# Mutating a Nanobody Against a DUF3846 Domain-Containing Protein

The target was a DUF3846 domain-containing protein from Eubacteriales, and the binder was a nanobody. The surface the nanobody covered was built from strands and the loops beside them. A nonpolar patch of leucine, valine and alanine lay within it, bordered by polar residues, exposed backbone and several positively charged lysines.

Target sequence: MNEKITVLLVEPGKYPKPIEIEDTLEAMQEVVGGDIEEYMPFDDEVAIICNEEGKMNGSQLNRAVYSKDKQILDVIAGKFFIAYAPFESESFLSMPKDLMKKYEDKFRYPEKFYKTPAGVEAKAYKPVSKDMER

Starting nanobody sequence: QVQLVESGGGLVQAGGSLRLSCAASGSTISLYNSGWYRQAPGKQRELVAAINGEDITNYADSVKGRFTISRDNAKNTVYLQMNSLKPGDTAVYYCNLIGFEDDTGYLYWGQGTQVTVSS

The two are predicted to dock like this:
């Protein structure tokens, strides 16, 4: 019996949104479009699940992960989702409501990436198309 | 076409040193943000070191003080100097970087280089 979990989907150019997925490897792979990679850059027990095939060249940049000093630590390419991953659990779980809201706010706006003499910068923007918001 | 070629891996005894290189080629590529990651058998890929366009660096706790990331923009190359190597550093090491084609940014990866540290 496959249970469903509620996770936070983050796509390039779109507001994040909660979605339900089956708690199976196949469902997670379908969301990210390939093999999955787990990344836990935050103090909260949440995991970013993204495409491990980001080893392939040419994945479009999605969102930056920032240090406490507001420097880009990492950039996630392609769509990803965020799931609750407490230390004592062997499987990903539904995002608790407070963490869901926290990470919806953190990733609220899509980011555009551009080159500068100092390196890559990111700027948040509000998408204007209702189709892109969905 | 953008290509990243890692080199400098190999077999080394514990306590030894290696210097990894990641050379980027492609008529449209410029080195901006890049990093080194590693993956040991049965483990998830982990960030080892990252560097941005202002040479601000970040390191995994497990390698701080032993590894140094650096960049040579004239050669389009990113380096990882690995000192005081331990058997736990054994992994395939991958570099990545961010490049732009027109106004769109993309993430590129190398094929990886094996580092094996024997006790």
């Amino acid at each position: 019996m496959n249970e469903k979990i509620t996770v936070l989907l983050v796509e390039p150019g779109k507001y994040p949104k909660p979605i339900e997925i089956e708690d199976t490897l196949e469902a997670m792979q379908e969301v990210v479009g390939g093999d999955i990679e787990e990344y836990m850059p935050f103090d909260d027990e949440v995991a970013i699940i993204c495409n491990e095939e980001g080893k392939m060249n040419g994945s479009q940049l999605n969102r930056a992960v920032y240090s406490k000093d507001k420097q880009i630590l990492d950039v996630i390419a392609g769509k990803f989702f965020i799931a609750y991953a407490p230390f004592e659990s062997e499987s990903f779980l539904s995002m608790p409501k407070d963490l869901m809201k926290k990470y919806e706010d953190k990733f609220r706006y899509p980011e555009k990436f551009y080159k500068t003499p100092a390196g890559v910068e990111a700027k948040a923007y509000k998408p204007v198309s209702k189709d892109m918001e969905r | 076409q953008v290509q990243l070629v890692e080199s400098g891996g190999g077999l080394v005894q514990a306590g030894g040193s290696l210097r990894l290189s990641c050379a980027a080629s492609g008529s449209t590529i410029s080195l901006y943000n890049s990093g080194w990651y590693r993956q040991a058998p049965g483990k998830q890929r982990e960030l080892v070191a990252a560097i941005n366009g202002e040479d601000i660096t970040n390191y995994a706790d497990s390698v701080k003080g032993r590894f140094t990331i650096s960049r040579d923009n004239a050669k389009n190359t990113v380096y990882l100097q690995m000192n005081s190597l331990k058997p736990g550093d054994t992994a395939v090491y991958y570099c990545n970087l961010i490049g732009f084609e027109d106004d769109t940014g993309y993430l590129y990866w190398g094929q990886g280089t094996q580092v094996t540290v024997s006790s």

In the starting design, the third binding loop (CDR3) did most of the work. Binder Ile98 and Leu107 covered the nonpolar patch around target Leu61, Val75 and Ala77, while binder Phe100 lay against target Phe113, Tyr114 and Lys115. Binder Tyr106 and Tyr108 rested on the target loop from Asn57 to Gln60. The backbones of binder Asp103 and Gly105 hydrogen-bonded to target Lys112 and Leu61. From CDR1, binder Tyr32 touched target Lys115, Gly119 and Val120. No binding was measured: the structures and the effects described here all came from a structure prediction model. Each step was compared with the reference, meaning the best design so far.

**1.** Step 1 combined N52V and N58I, both in CDR2. Variant N52V/N58I, scored against the target, showed a predicted loss in affinity, and the reference was kept. Binder Asn52 had only grazed target Gln71 and Ala118, and Asn58 had made no steady contact. The model gave no reliable placement for Val52 or Ile58, so the contacts did not explain the loss.

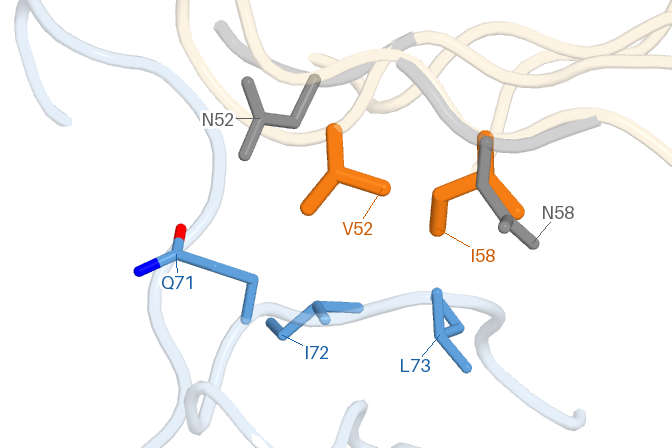
N52V and N58I, with the old side chains in gray, the new ones in orange and target Gln71, Ile72 and Leu73 in blue, the variant laid onto the earlier design's pose. Only one of the repeated predictions is pictured each time, with dashes for its possible hydrogen bonds; some don't hold up in repeat predictions, and the text doesn't count them.

**2.** Step 2 paired Y32W in CDR1 with G105H in CDR3. The binder bearing both mutations was predicted to underperform the reference, so neither was carried forward. Tyr32 had rested on target Lys115, Gly119 and Val120, and Gly105 had shared a backbone hydrogen bond with target Leu61. Neither new residue was placed with confidence. One possible reason is that His105 brought a bulky side chain to a spot where glycine had none, but the pair was not separated.

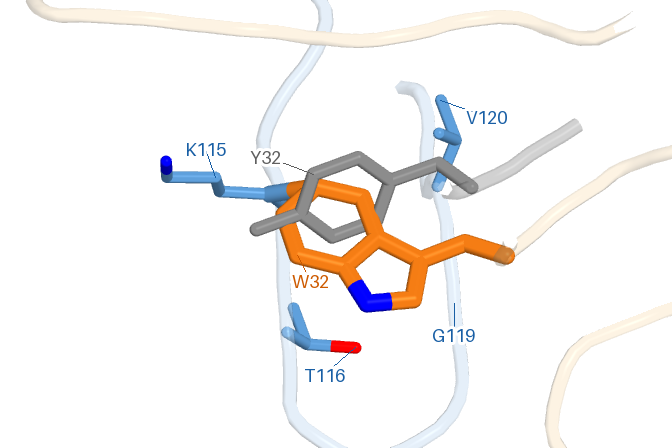
Y32W, shown with target Lys115, Thr116, Gly119 and Val120.

**3.** Step 3 joined S30D in CDR1 to L107M in CDR3. Together, S30D and L107M appeared in the model to improve binding to the target, and the double mutant became the reference. Ser30 had made no steady contact, whereas Asp30 formed a salt bridge with target Lys115, as expected of opposite charges. Met107 kept Leu107's backbone hydrogen bonds to target Gly58 and Ser59 and its contact with Ala77, and also reached Leu61 and Val75. Binder Tyr32 lost its contact with target Gly119. The step did not show how much each mutation contributed.

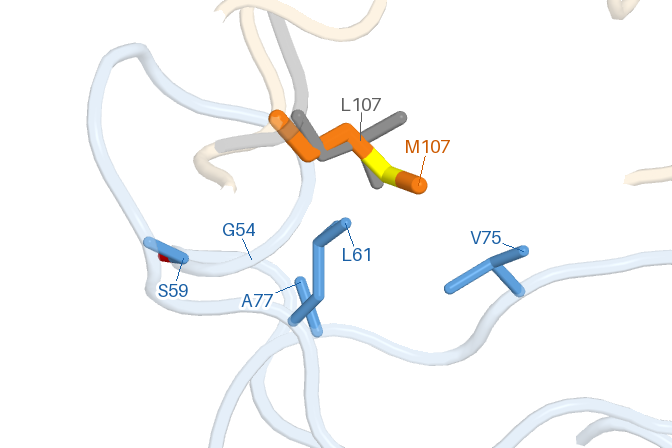
L107M, shown with target Gly54, Ser59, Leu61, Val75 and Ala77.

**4.** Step 4 brought Y32W back, this time with T104I in CDR3. The binder with Y32W and T104I was a stronger predicted hit than the reference, and both mutations were kept. Tyr32 had by then only brushed target Pro117. Trp32 lay against target Lys115, Thr116 and Gly119, and its side chain hydrogen-bonded to the backbone of Thr116 and Gly119. Trp's larger aromatic surface probably helped here. Ile104 rested on target Gln60, just as Thr104 had. The same Trp had been part of a losing pair in step 2, so its value may have depended on its partner or on the rest of the design.

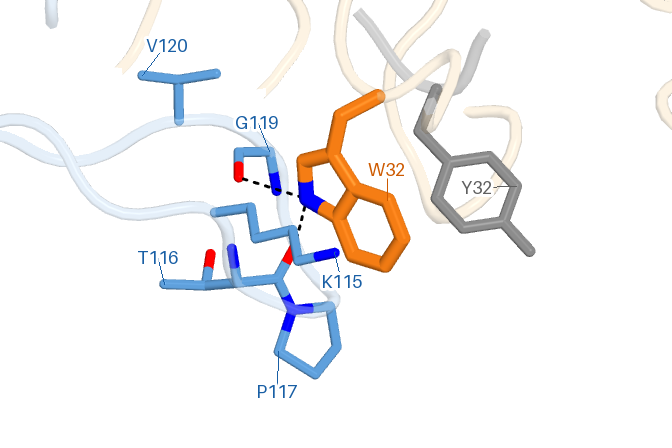
Y32W, shown with target Lys115, Thr116, Pro117, Gly119 and Val120, the old binder laid onto the new pose.

**5.** Step 5 tested W32Y and M107L, which restored the starting residues at both positions. Binding to the target was examined for this variant, and the predicted result was a loss relative to the reference, which stayed in place. Tyr32 touched target Pro117 and Gly119 but had neither of Trp32's hydrogen bonds. Leu107 still covered target Ala77 but no longer reached Leu61 or Val75. The smaller contact area at both positions may have accounted for the loss, though not for how it was shared between them.

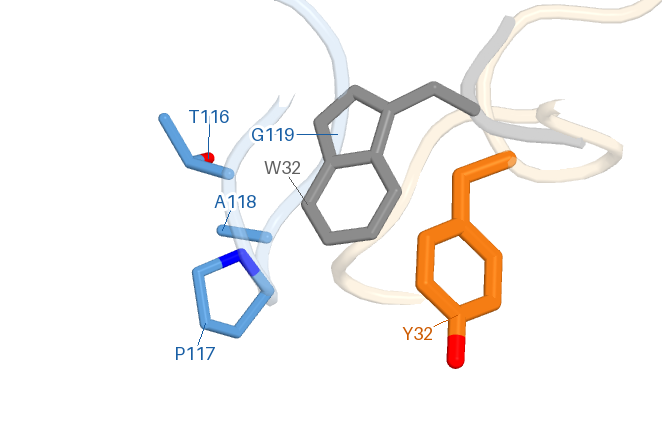
W32Y, shown with target Thr116, Pro117, Ala118 and Gly119, the old binder laid onto the new pose.

**6.** Step 6 placed leucine at two positions, W32L in CDR1 and G105L in CDR3. W32L and G105L, applied to this binder, yielded what was predicted to be a far looser binder of the target, and both were dropped. Trp32 had combined aromatic contact with side-chain hydrogen bonds to the backbone of target Thr116 and Gly119. Leu has no ring and cannot form side-chain hydrogen bonds, which may have been part of the problem. Gly105 had shared its backbone hydrogen bond with target Leu61. Neither leucine was placed reliably, and their effects could not be told apart.

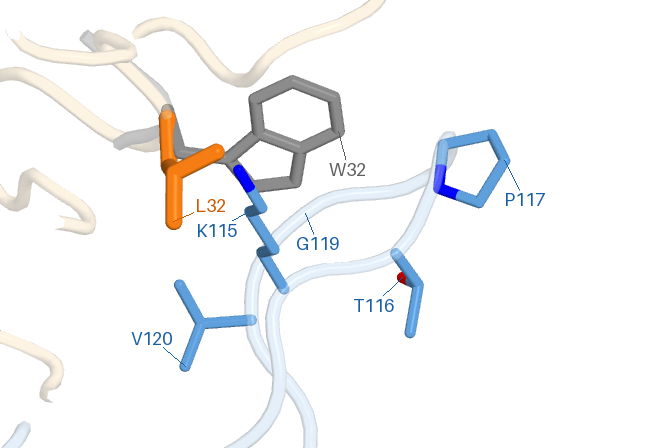
W32L, shown with target Lys115, Thr116, Pro117, Gly119 and Val120, the variant laid onto the earlier design's pose.

**7.** Step 7 made one change, G99N in CDR3. Variant G99N, scored against the target, showed a predicted gain in affinity and became the reference. Neither Gly99 nor Asn99 made steady contact with the target. Elsewhere, binder Gln44 came to rest on target Tyr39, and the backbone of binder Gly53 hydrogen-bonded with that of target Pro117, while Trp32 lost its hydrogen bond to Gly119. The gain belonged to G99N, but these mixed, indirect shifts did not clearly explain it.

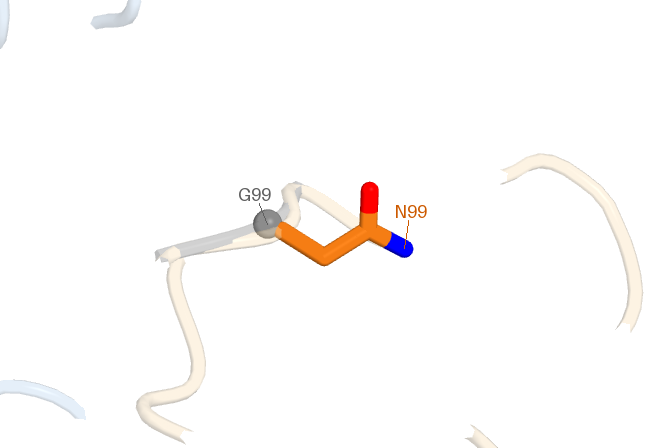
G99N, with no target residue close enough to be drawn.

**8.** Step 8 changed two neighbors in CDR3, Y106I and M107T. The binder bearing both was predicted to underperform the reference by a wide margin, and the reference stood. Tyr106 had lain across target Ser59 and Gln60, and Met107 had filled the nonpolar patch of Leu61, Val75 and Ala77. Neither replacement was confidently placed. Thr is shorter and more polar than Met, so it was probably a poorer match for that patch, but the share of each mutation remained unknown.

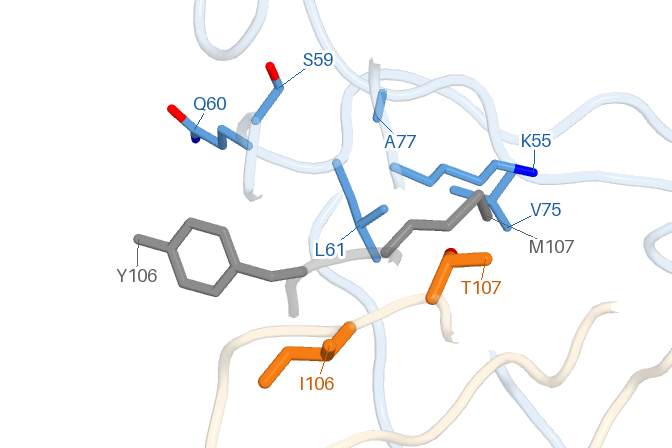
Y106I and M107T, shown with target Lys55, Ser59, Gln60, Leu61, Val75 and Ala77.

**9.** Step 9 tested S34T alone, in CDR1. S34T appeared in the model to have no effect on binding to the target, and the reference was left unchanged. Residue 34 made no steady contact in either form. Binder Gln44 lost its contacts with target Tyr39 and Met40, and binder Arg45 lost its salt bridge with target Glu37. Since the predicted outcome held steady, these framework contacts may have carried little weight.

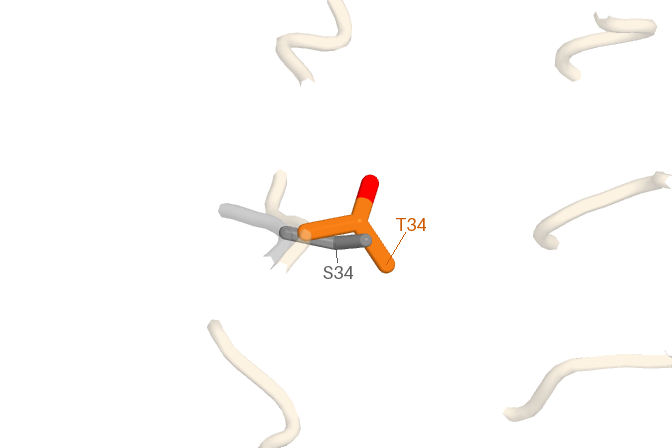
S34T, with no target residue close enough to be drawn.

**10.** Step 10 combined N52K in CDR2 with F100G in CDR3. The binder with N52K and F100G was a weaker predicted hit than the reference, and it was set aside. The side chain of Asn52 had hydrogen-bonded to the backbone of target Ala118, while Lys52 made only slight contact there. Phe100 had rested on target Phe113, Tyr114 and Lys115, and Gly100 had no side chain with which to replace that contact, a likely source of some of the loss. The backbone hydrogen bonds from binder Gly53 and Asp103 also disappeared. A few small contacts gained elsewhere did not make up the difference.

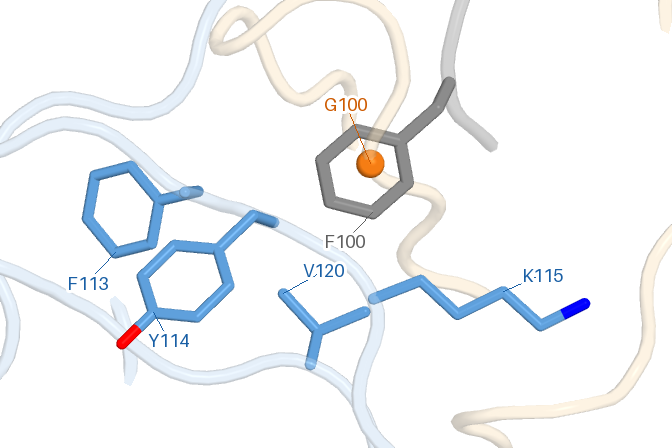
F100G, shown with target Phe113, Tyr114, Lys115 and Val120.

**11.** Step 11 paired D30G in CDR1 with D103S in CDR3. Binding to the target was examined for this variant, and the predicted result was a large loss relative to the reference, which was retained. Gly30 could not keep Asp30's salt bridge with target Lys115, because it has no charged side chain. Ser103 kept the backbone hydrogen bond to target Lys112. The contacts therefore pointed toward position 30, but the pair was never split.

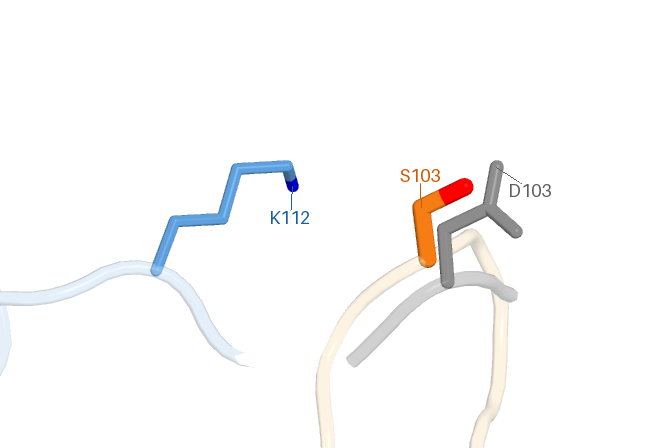
D103S, shown with target Lys112.

**12.** Step 12 returned to position 106 in CDR3 with a single mutation, Y106S. Y106S, applied to this binder, yielded what was predicted to be a much looser binder of the target, and Tyr106 was kept. Tyr106 had covered target Ser59 and Gln60, whereas Ser106 was not placed with confidence. Ser is small and has no aromatic ring, so it probably could not cover the same surface. With nothing else changed, the loss belonged to this mutation.

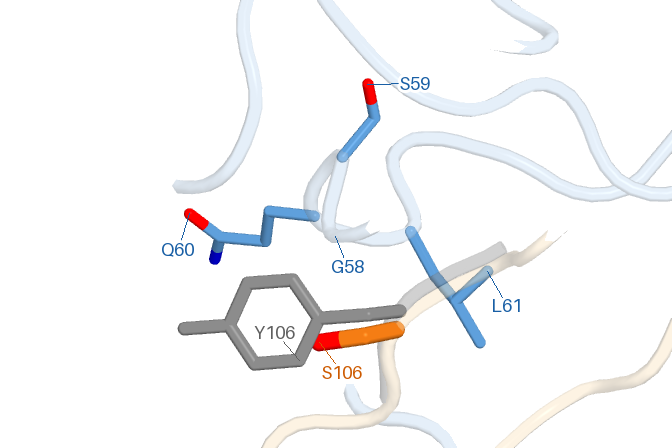
Y106S, shown with target Gly58, Ser59, Gln60 and Leu61.

**13.** Step 13 combined T28G with S34T, both in CDR1. Variant T28G/S34T, scored against the target, showed a predicted gain in affinity and became the reference. Neither position touched the target before or after. Binder Glu54 gained contact with target Ala118, while Gln44 again lost its contacts with Tyr39 and Met40. S34T alone had been neutral in step 9, so the gain appeared to need T28G, either by itself or together with Thr34. The contacts did not show why.

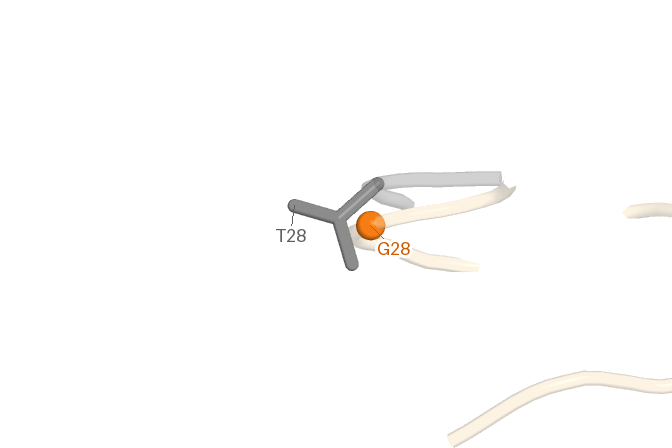
T28G, with no target residue close enough to be drawn.

**14.** Step 14 paired G53D in CDR2 with I98P in CDR3. The binder bearing both was predicted to underperform the reference by a wide margin, and neither mutation was adopted. Gly53 had shared a backbone hydrogen bond with target Pro117, and Ile98 had rested on target Leu61 and Val120. The model settled on no dependable position for either new residue. Pro is more rigid than Ile and may have disturbed the loop, but Asp53 could equally have been at fault.

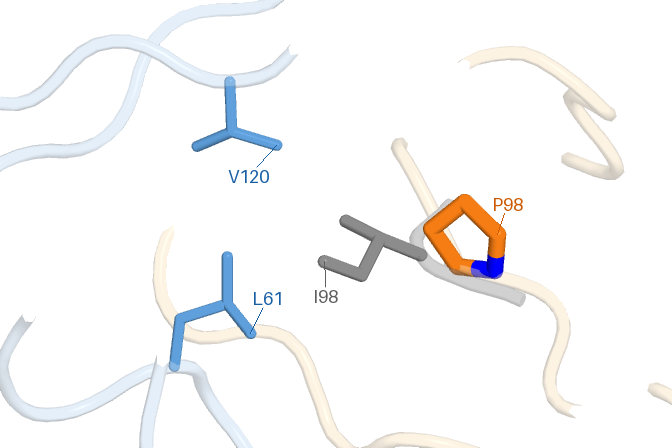
I98P, shown with target Leu61 and Val120, the variant laid onto the earlier design's pose.

**15.** Step 15 changed two more neighbors in CDR3, M107Q and Y108W. Together, M107Q and Y108W appeared in the model to impair binding to the target severely, and the reference was kept. Met107 had covered target Leu61, Val75 and Ala77, and Tyr108 had rested on target Asn57 and Gly58. Neither new side chain was placed reliably. Gln's polar end was probably a poor match for the nonpolar patch, though Trp108 may also have contributed.

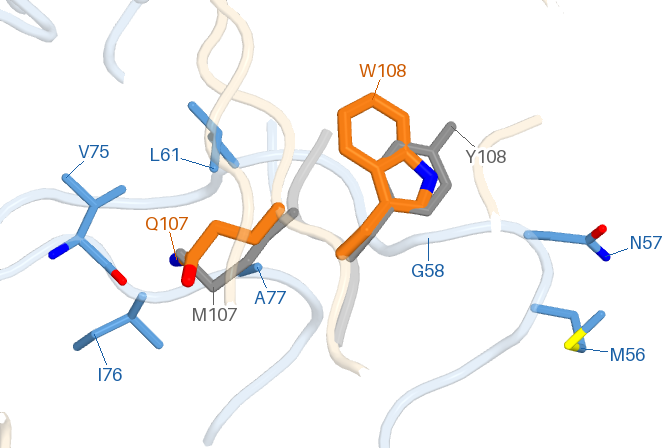
M107Q and Y108W, shown with target Met56, Asn57, Gly58, Leu61, Val75, Ile76 and Ala77, the variant laid onto the earlier design's pose.

The best design overall was the reference set in step 13. It carried T28G, S30D, Y32W, S34T, G99N, T104I and L107M, and was predicted to bind far better than the starting nanobody.

Final nanobody sequence: QVQLVESGGGLVQAGGSLRLSCAASGSGIDLWNTGWYRQAPGKQRELVAAINGEDITNYADSVKGRFTISRDNAKNTVYLQMNSLKPGDTAVYYCNLINFEDDIGYMYWGQGTQVTVSS

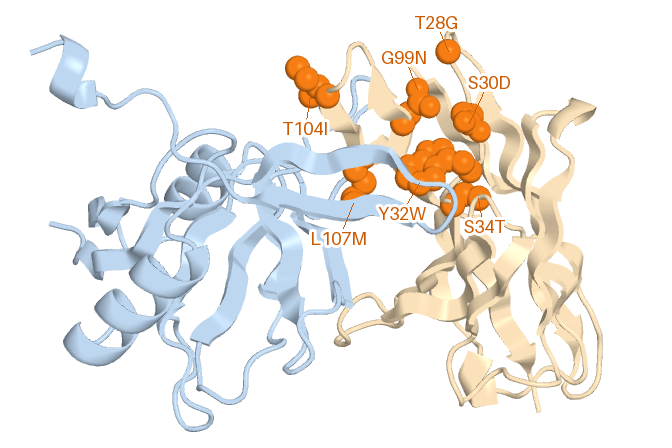
The whole final complex, with the target in pale blue, the binder in pale orange and the side chains that differ from the start as orange spheres.

**What this target wanted from a binder.** The predictions favored a CDR3 that covered the nonpolar patch and the loop beside it. Position 106 gave the clearest lesson: it needed the aromatic Tyr, since Ser alone brought a large predicted loss. Position 107 favored a long, nonpolar Met against target Leu61, Val75 and Ala77. Leu, Thr and Gln all appeared there in losing variants, though always with a partner mutation. Phe100 and Ile98 supplied further nonpolar contact and were best left alone, with the same caution about paired changes.

In CDR1, the predictions favored Trp at 32, for contact and hydrogen bonding along target Lys115 to Gly119, and a negative charge at 30, to pair with Lys115. Glycine at 105 and 53 was best retained, as each shared a backbone hydrogen bond with the target and every larger residue tried there fell in a losing pair. Asn52 likewise deserved keeping for its hydrogen bond to Ala118. Positions 99 and 28 showed that residues without target contact could still matter, for reasons the contacts left open. The main things to avoid were small or polar side chains over the nonpolar patch, bulk in place of those glycines, and loss of the charge facing Lys115.